Interviewer: The target is a DUF3750 domain-containing protein from Candidatus Nomurabacteria.

Target sequence: MLFIVKNVIKKRFINKMENNYQNLIDLNKYQVFLFKSRVTFPFIFAIHPWFVLNKKGELSRWEVIHIKGYKAEEKWGHLYKNLFPLFQGLGFFIFSKKPTFKIKLIGSVEGDLASKMISFIENSPENYKHKYIYHFRGPNSNTFATWIINNFPDSGMKLPWNAFGKNYE

Starting minibinder: MTRDERIEFLGEKIGEALATGDDDAFQFYDDQLDPIMDNFSNEEGERFLSSFREYYAEAKREAAR

Designer: Every structure and binding effect here is computed and, however plausible, has not been measured.

Interviewer: What does F40A+F52W do to the binder?

Designer: Predicted binding is much weaker. Originally, loop residue F40 rests against target W161, and F52 in helix 3 against target F45. The candidate has no reliable placement, so either the lost ring or the enlarged one could be responsible.

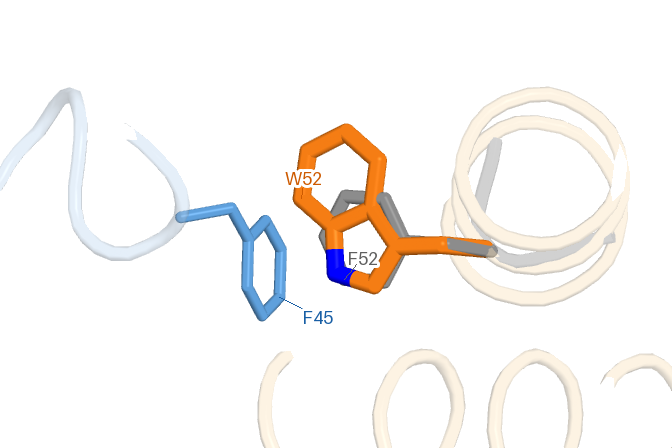
F52W near target F45, overlaid on the earlier pose, with the old side chain gray, the new orange and target residues blue. Each close-up shows one of several predicted models, with close polar atoms joined by dashes; the text follows the consensus of the predictions, so the two can differ.

Interviewer: And D23N+F40L+G45E+F52M?

Designer: Again, much weaker predicted binding, with no dependable pose. Binder D23 in helix 2 has no steady contact to lose, but the rings at 40 and 52 disappear, and helix 3's G45, which grazes target W161, becomes charged. Their effects cannot be separated.

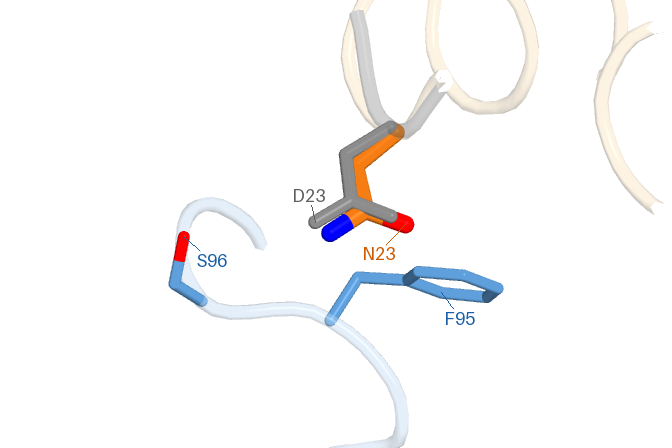
D23N near target F95 and S96, overlaid on the earlier pose.

Interviewer: How does L33W+D38E fare?

Designer: It is predicted to bind far more weakly. Binder L33 in helix 2 touches target F45, and loop residue D38 forms salt bridges with target K36 and K104. Extra bulk or a longer acid might disturb that fit, but the new placement is uncertain.

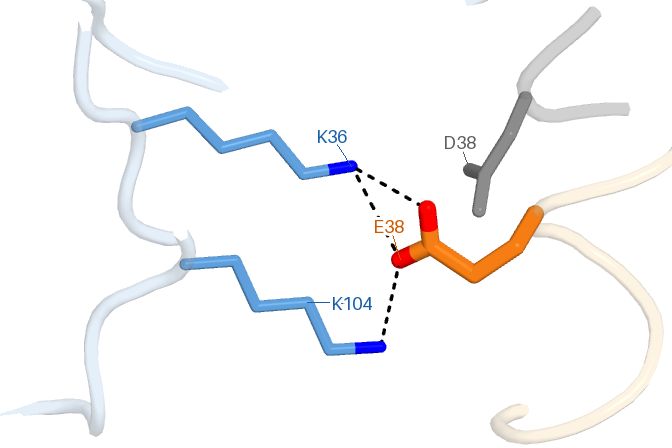
D38E with target K36 and K104.

Interviewer: What about D23M+D30Q+S41Y+G45F?

Designer: Predicted binding weakens sharply, and no clear pose emerges. Binder D30 in helix 2 gives up the charge that pairs with target R38, while loop residue S41 and G45 acquire rings where they only brushed target W161. Either could hurt.

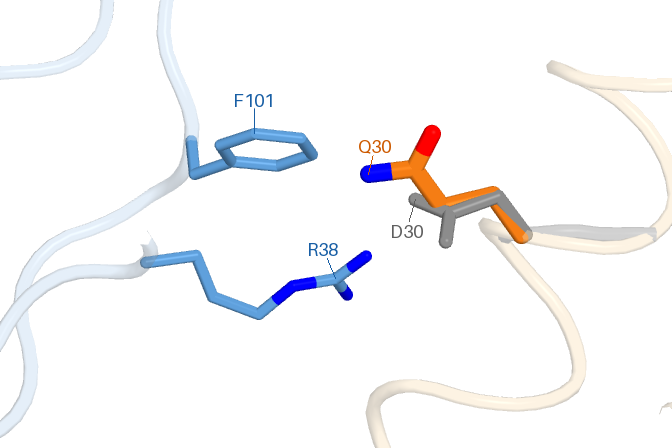
D30Q near target R38 and F101, overlaid on the earlier pose.

Interviewer: Next is L18Y+F26L+F48P+F52Y.

Designer: Much weaker in the prediction, so the starting sequence remains the working design. Binder L18 in helix 1 meets target I44, F26 in helix 2 meets target I44 and F95, and F48 and F52 meet target F45. Proline may disrupt helix 3, though without a trustworthy pose no single change can be blamed.

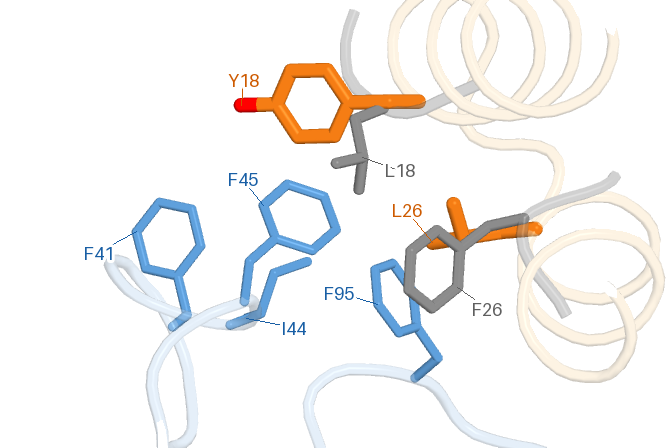
F26L+L18Y near target F41, I44, F45 and F95, overlaid on the earlier pose.

Interviewer: What happens with D22N+D23E?

Designer: Predicted binding is stronger, and this becomes the working design. Neither aspartate held a steady contact. Now binder N22, in the loop before helix 2, grazes target F95, while E23 lies against target F95 and K97 and hydrogen-bonds to S96. Glutamate's longer reach may help, although the changes come together.

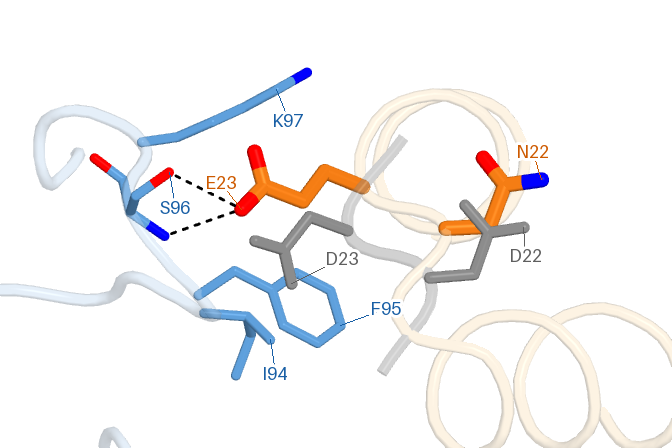
D23E+D22N with target I94, F95, S96 and K97.

Interviewer: And L33F on that design?

Designer: This time predicted binding is weaker. The ring touches target F45 as leucine did, and binder L49 gains contact there too. However, binder E23 loses its hydrogen bond to target S96, and M37 stops packing against target W161. The extra bulk may nudge its neighbors out of position.

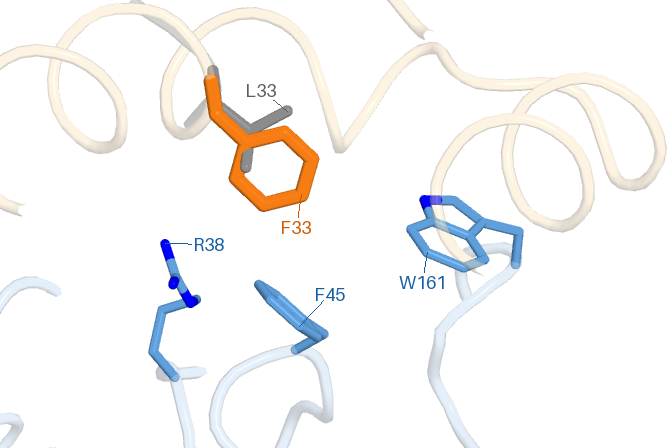
L33F with target R38, F45 and W161.

Interviewer: How about D34E+G45Y?

Designer: The candidate has far weaker predicted binding and no settled pose. Binder D34 in helix 2 forms a salt bridge with target R38, which a longer acid might misalign. Alternatively, tyrosine may crowd target W161; every candidate so far that enlarges binder G45 suffers, though always alongside other changes.

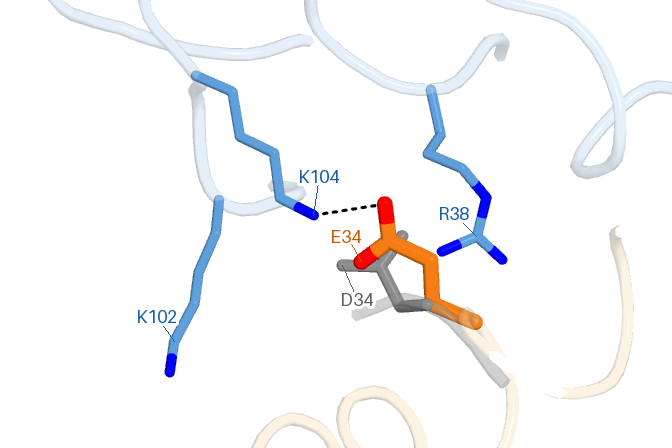
D34E with target R38, K102 and K104.

Interviewer: What does S41H do alone?

Designer: It makes predicted binding much weaker. The binder's serine only skims target W161, and the histidine version cannot be placed reliably. Contacts do not explain this; perhaps the loop needs a small residue to keep its shape.

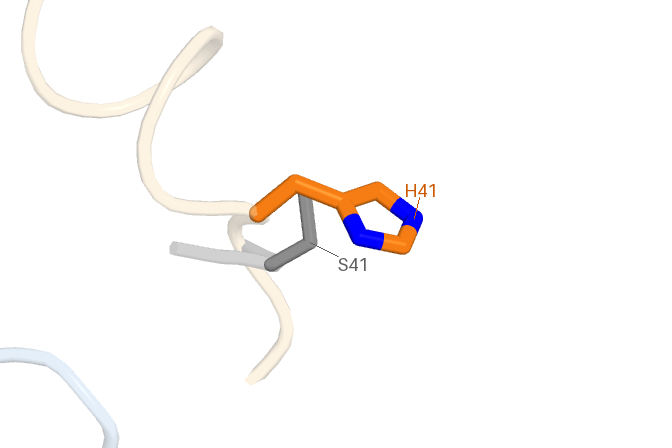
S41H, with no target residue close enough to be drawn.

Interviewer: And L18M+F52W?

Designer: Weaker predicted binding. Binder M18 keeps leucine's contact with target I44 but trades F95 for F41, and W52 still meets target F45. Binder E23 also loses its hydrogen bond to target S96. Since tryptophan can be accommodated here, F40A may have been the greater problem earlier, though the backgrounds differ.

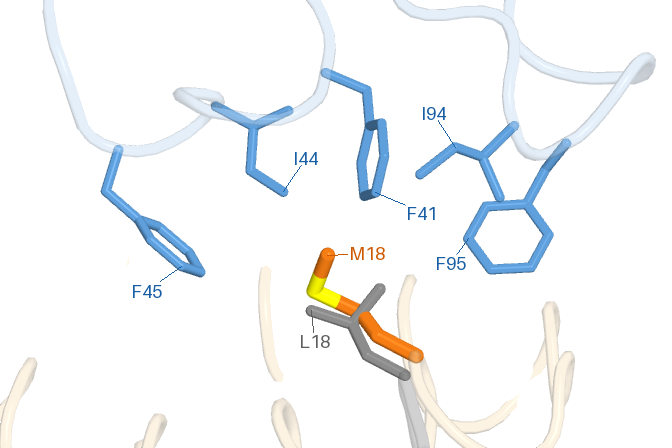
L18M with target F41, I44, F45, I94 and F95.

Interviewer: What comes of F26M?

Designer: Binding is predicted to be much weaker. In the working design, binder F26 nestles among target I44, F92, I94 and F95; methionine retains only I44 and F92. The binder shifts, making new contacts with target F41, F92 and F45, while its L18 and E23 leave target F95 and its I14 leaves F45. The broad ring seems to anchor the pose.

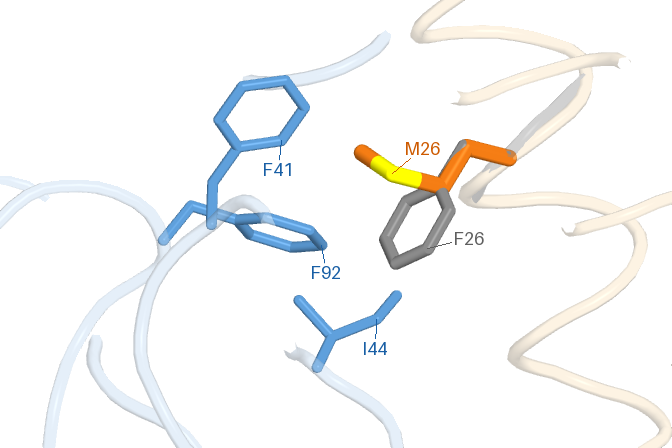
F26M with target F41, I44 and F92, the old binder overlaid on the new pose.

Interviewer: How does M37I+L49I compare?

Designer: It gives stronger predicted binding, and both changes carry forward. Binder I37, in the loop after helix 2, keeps methionine's contacts with target R38 and W161, including the backbone hydrogen bond to W161, and adds F45. In helix 3, I49 also adds target F45 while keeping W161. Binder I14 and L33 lose F45 as other contacts rearrange, so the branched side chains may take over covering that ring.

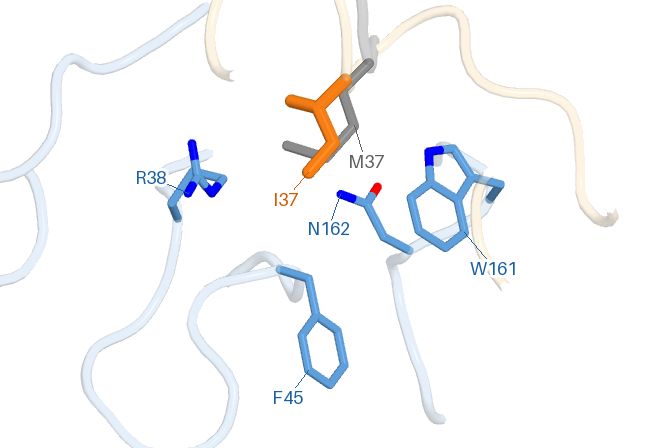
M37I with target R38, F45, W161 and N162.

Interviewer: What about P35A+N42Q+E43A+E54K?

Designer: Predicted binding grows stronger, making this the working design. Binder position 42 grazes target W161 before and after, the other changed positions have no steady contact, and E23 and F26 lose target K97 and F101, respectively. The contacts offer no explanation. Replacing proline might steady helix 2, or the altered charges in helix 3 might help.

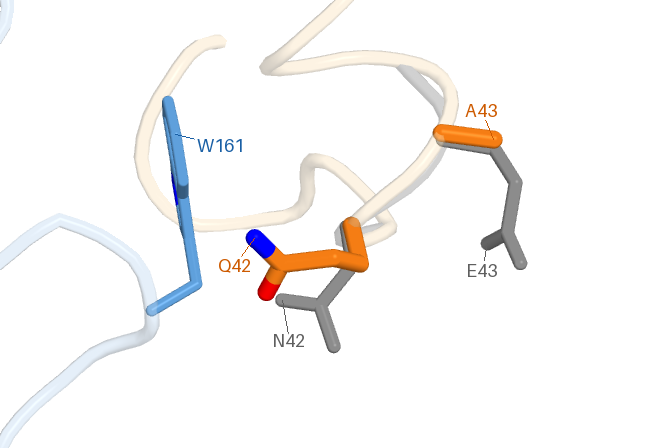
N42Q+E43A with target W161.

Interviewer: And L18D+D30A?

Designer: Far weaker predicted binding, with no convincing pose. Binder L18 sits among target I44, F92 and F95, a greasy setting ill suited to aspartate, and alanine at 30 cannot form the salt bridge to target R38. Both could contribute.

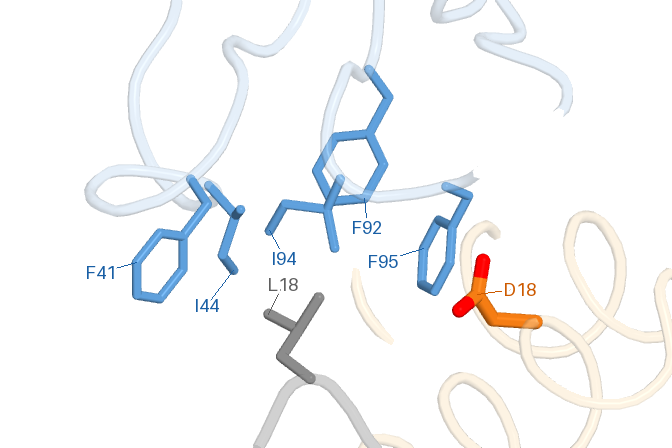
L18D near target F41, I44, F92, I94 and F95, overlaid on the earlier pose.

Interviewer: What does F52Y do by itself?

Designer: Predicted binding is stronger, and the working design adopts it. The binder's ring stays against target I44 and F45, and tyrosine adds a hydrogen bond to the backbone of target P42, the likely source of the gain. Elsewhere, binder L18 trades target F92 for F41, F26 regains F101, and I49 loses W161. The earlier candidate containing F52Y probably suffered from its other changes.

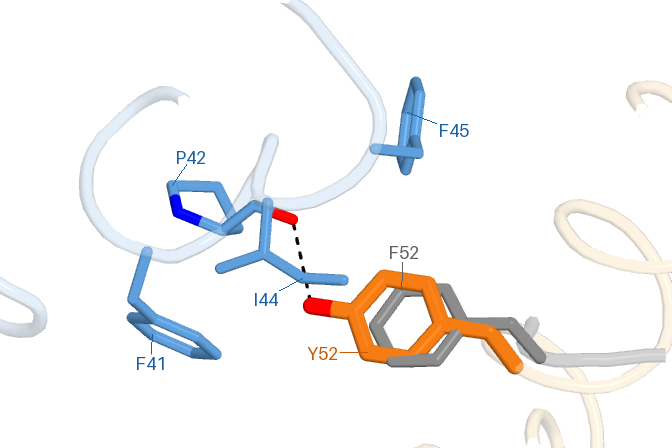
F52Y with target F41, P42, I44 and F45.

Interviewer: And I49L+Y52F?

Designer: These reversions leave predicted binding much weaker. Binder L49 still touches target F45, but F52 loses the hydrogen bond to target P42 and all steady contact. Binder I37 also leaves target R38, and F48 leaves I44. The hydroxyl may hold the ring in place, though leucine could share the blame.

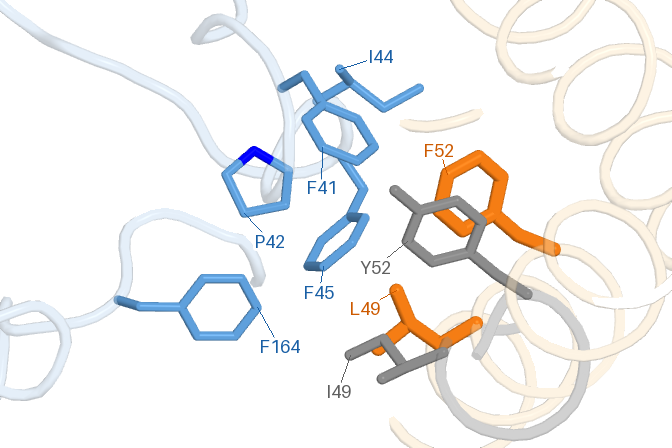
Y52F+I49L with target F41, P42, I44, F45 and F164.

Interviewer: Which design comes out best?

Designer: The one carrying D22N+D23E+P35A+M37I+N42Q+E43A+L49I+F52Y+E54K. Its predicted binding is much stronger than the starting design's, and its interface is modelled with confidence.

Final sequence: MTRDERIEFLGEKIGEALATGNEDAFQFYDDQLDAIIDNFSQAEGERFISSYRKYYAEAKREAAR

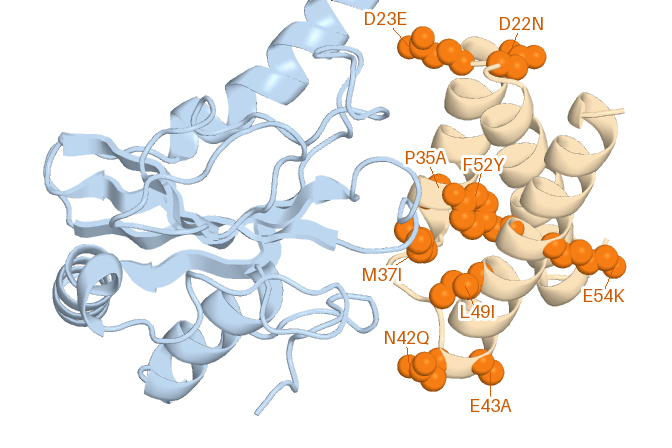
The final complex, with the target pale blue, the binder pale orange and side chains that differ from the start as orange spheres.

Interviewer: What does this target want from a binder?

Designer: The predictions favor hydrophobic cover for its exposed loops. Binder L18 meets target F41, I44 and F93, and an aromatic ring at 26 meets F92 and F101. Binder I37, F48, I49 and Y52 surround target F45, with the tyrosine also hydrogen-bonding to the P42 backbone. Binder I37 and F40 cover target W161, and Y56 touches F41.

Beside that patch, the models favor acids: binder D30 and D34 pair with target R38, D34 also with K104, and D38 with K36 and K104. Binder E23 belongs to a favorable pair of changes, though it ends up against target P99 rather than S96.

The predictions argue against methionine at binder position 26, phenylalanine at 33 and histidine at 41. Less certainly, because those changes come in groups, they discourage charge at 18, neutralizing D30, lengthening D34 or D38, shrinking F40, enlarging G45 and putting proline in helix 3.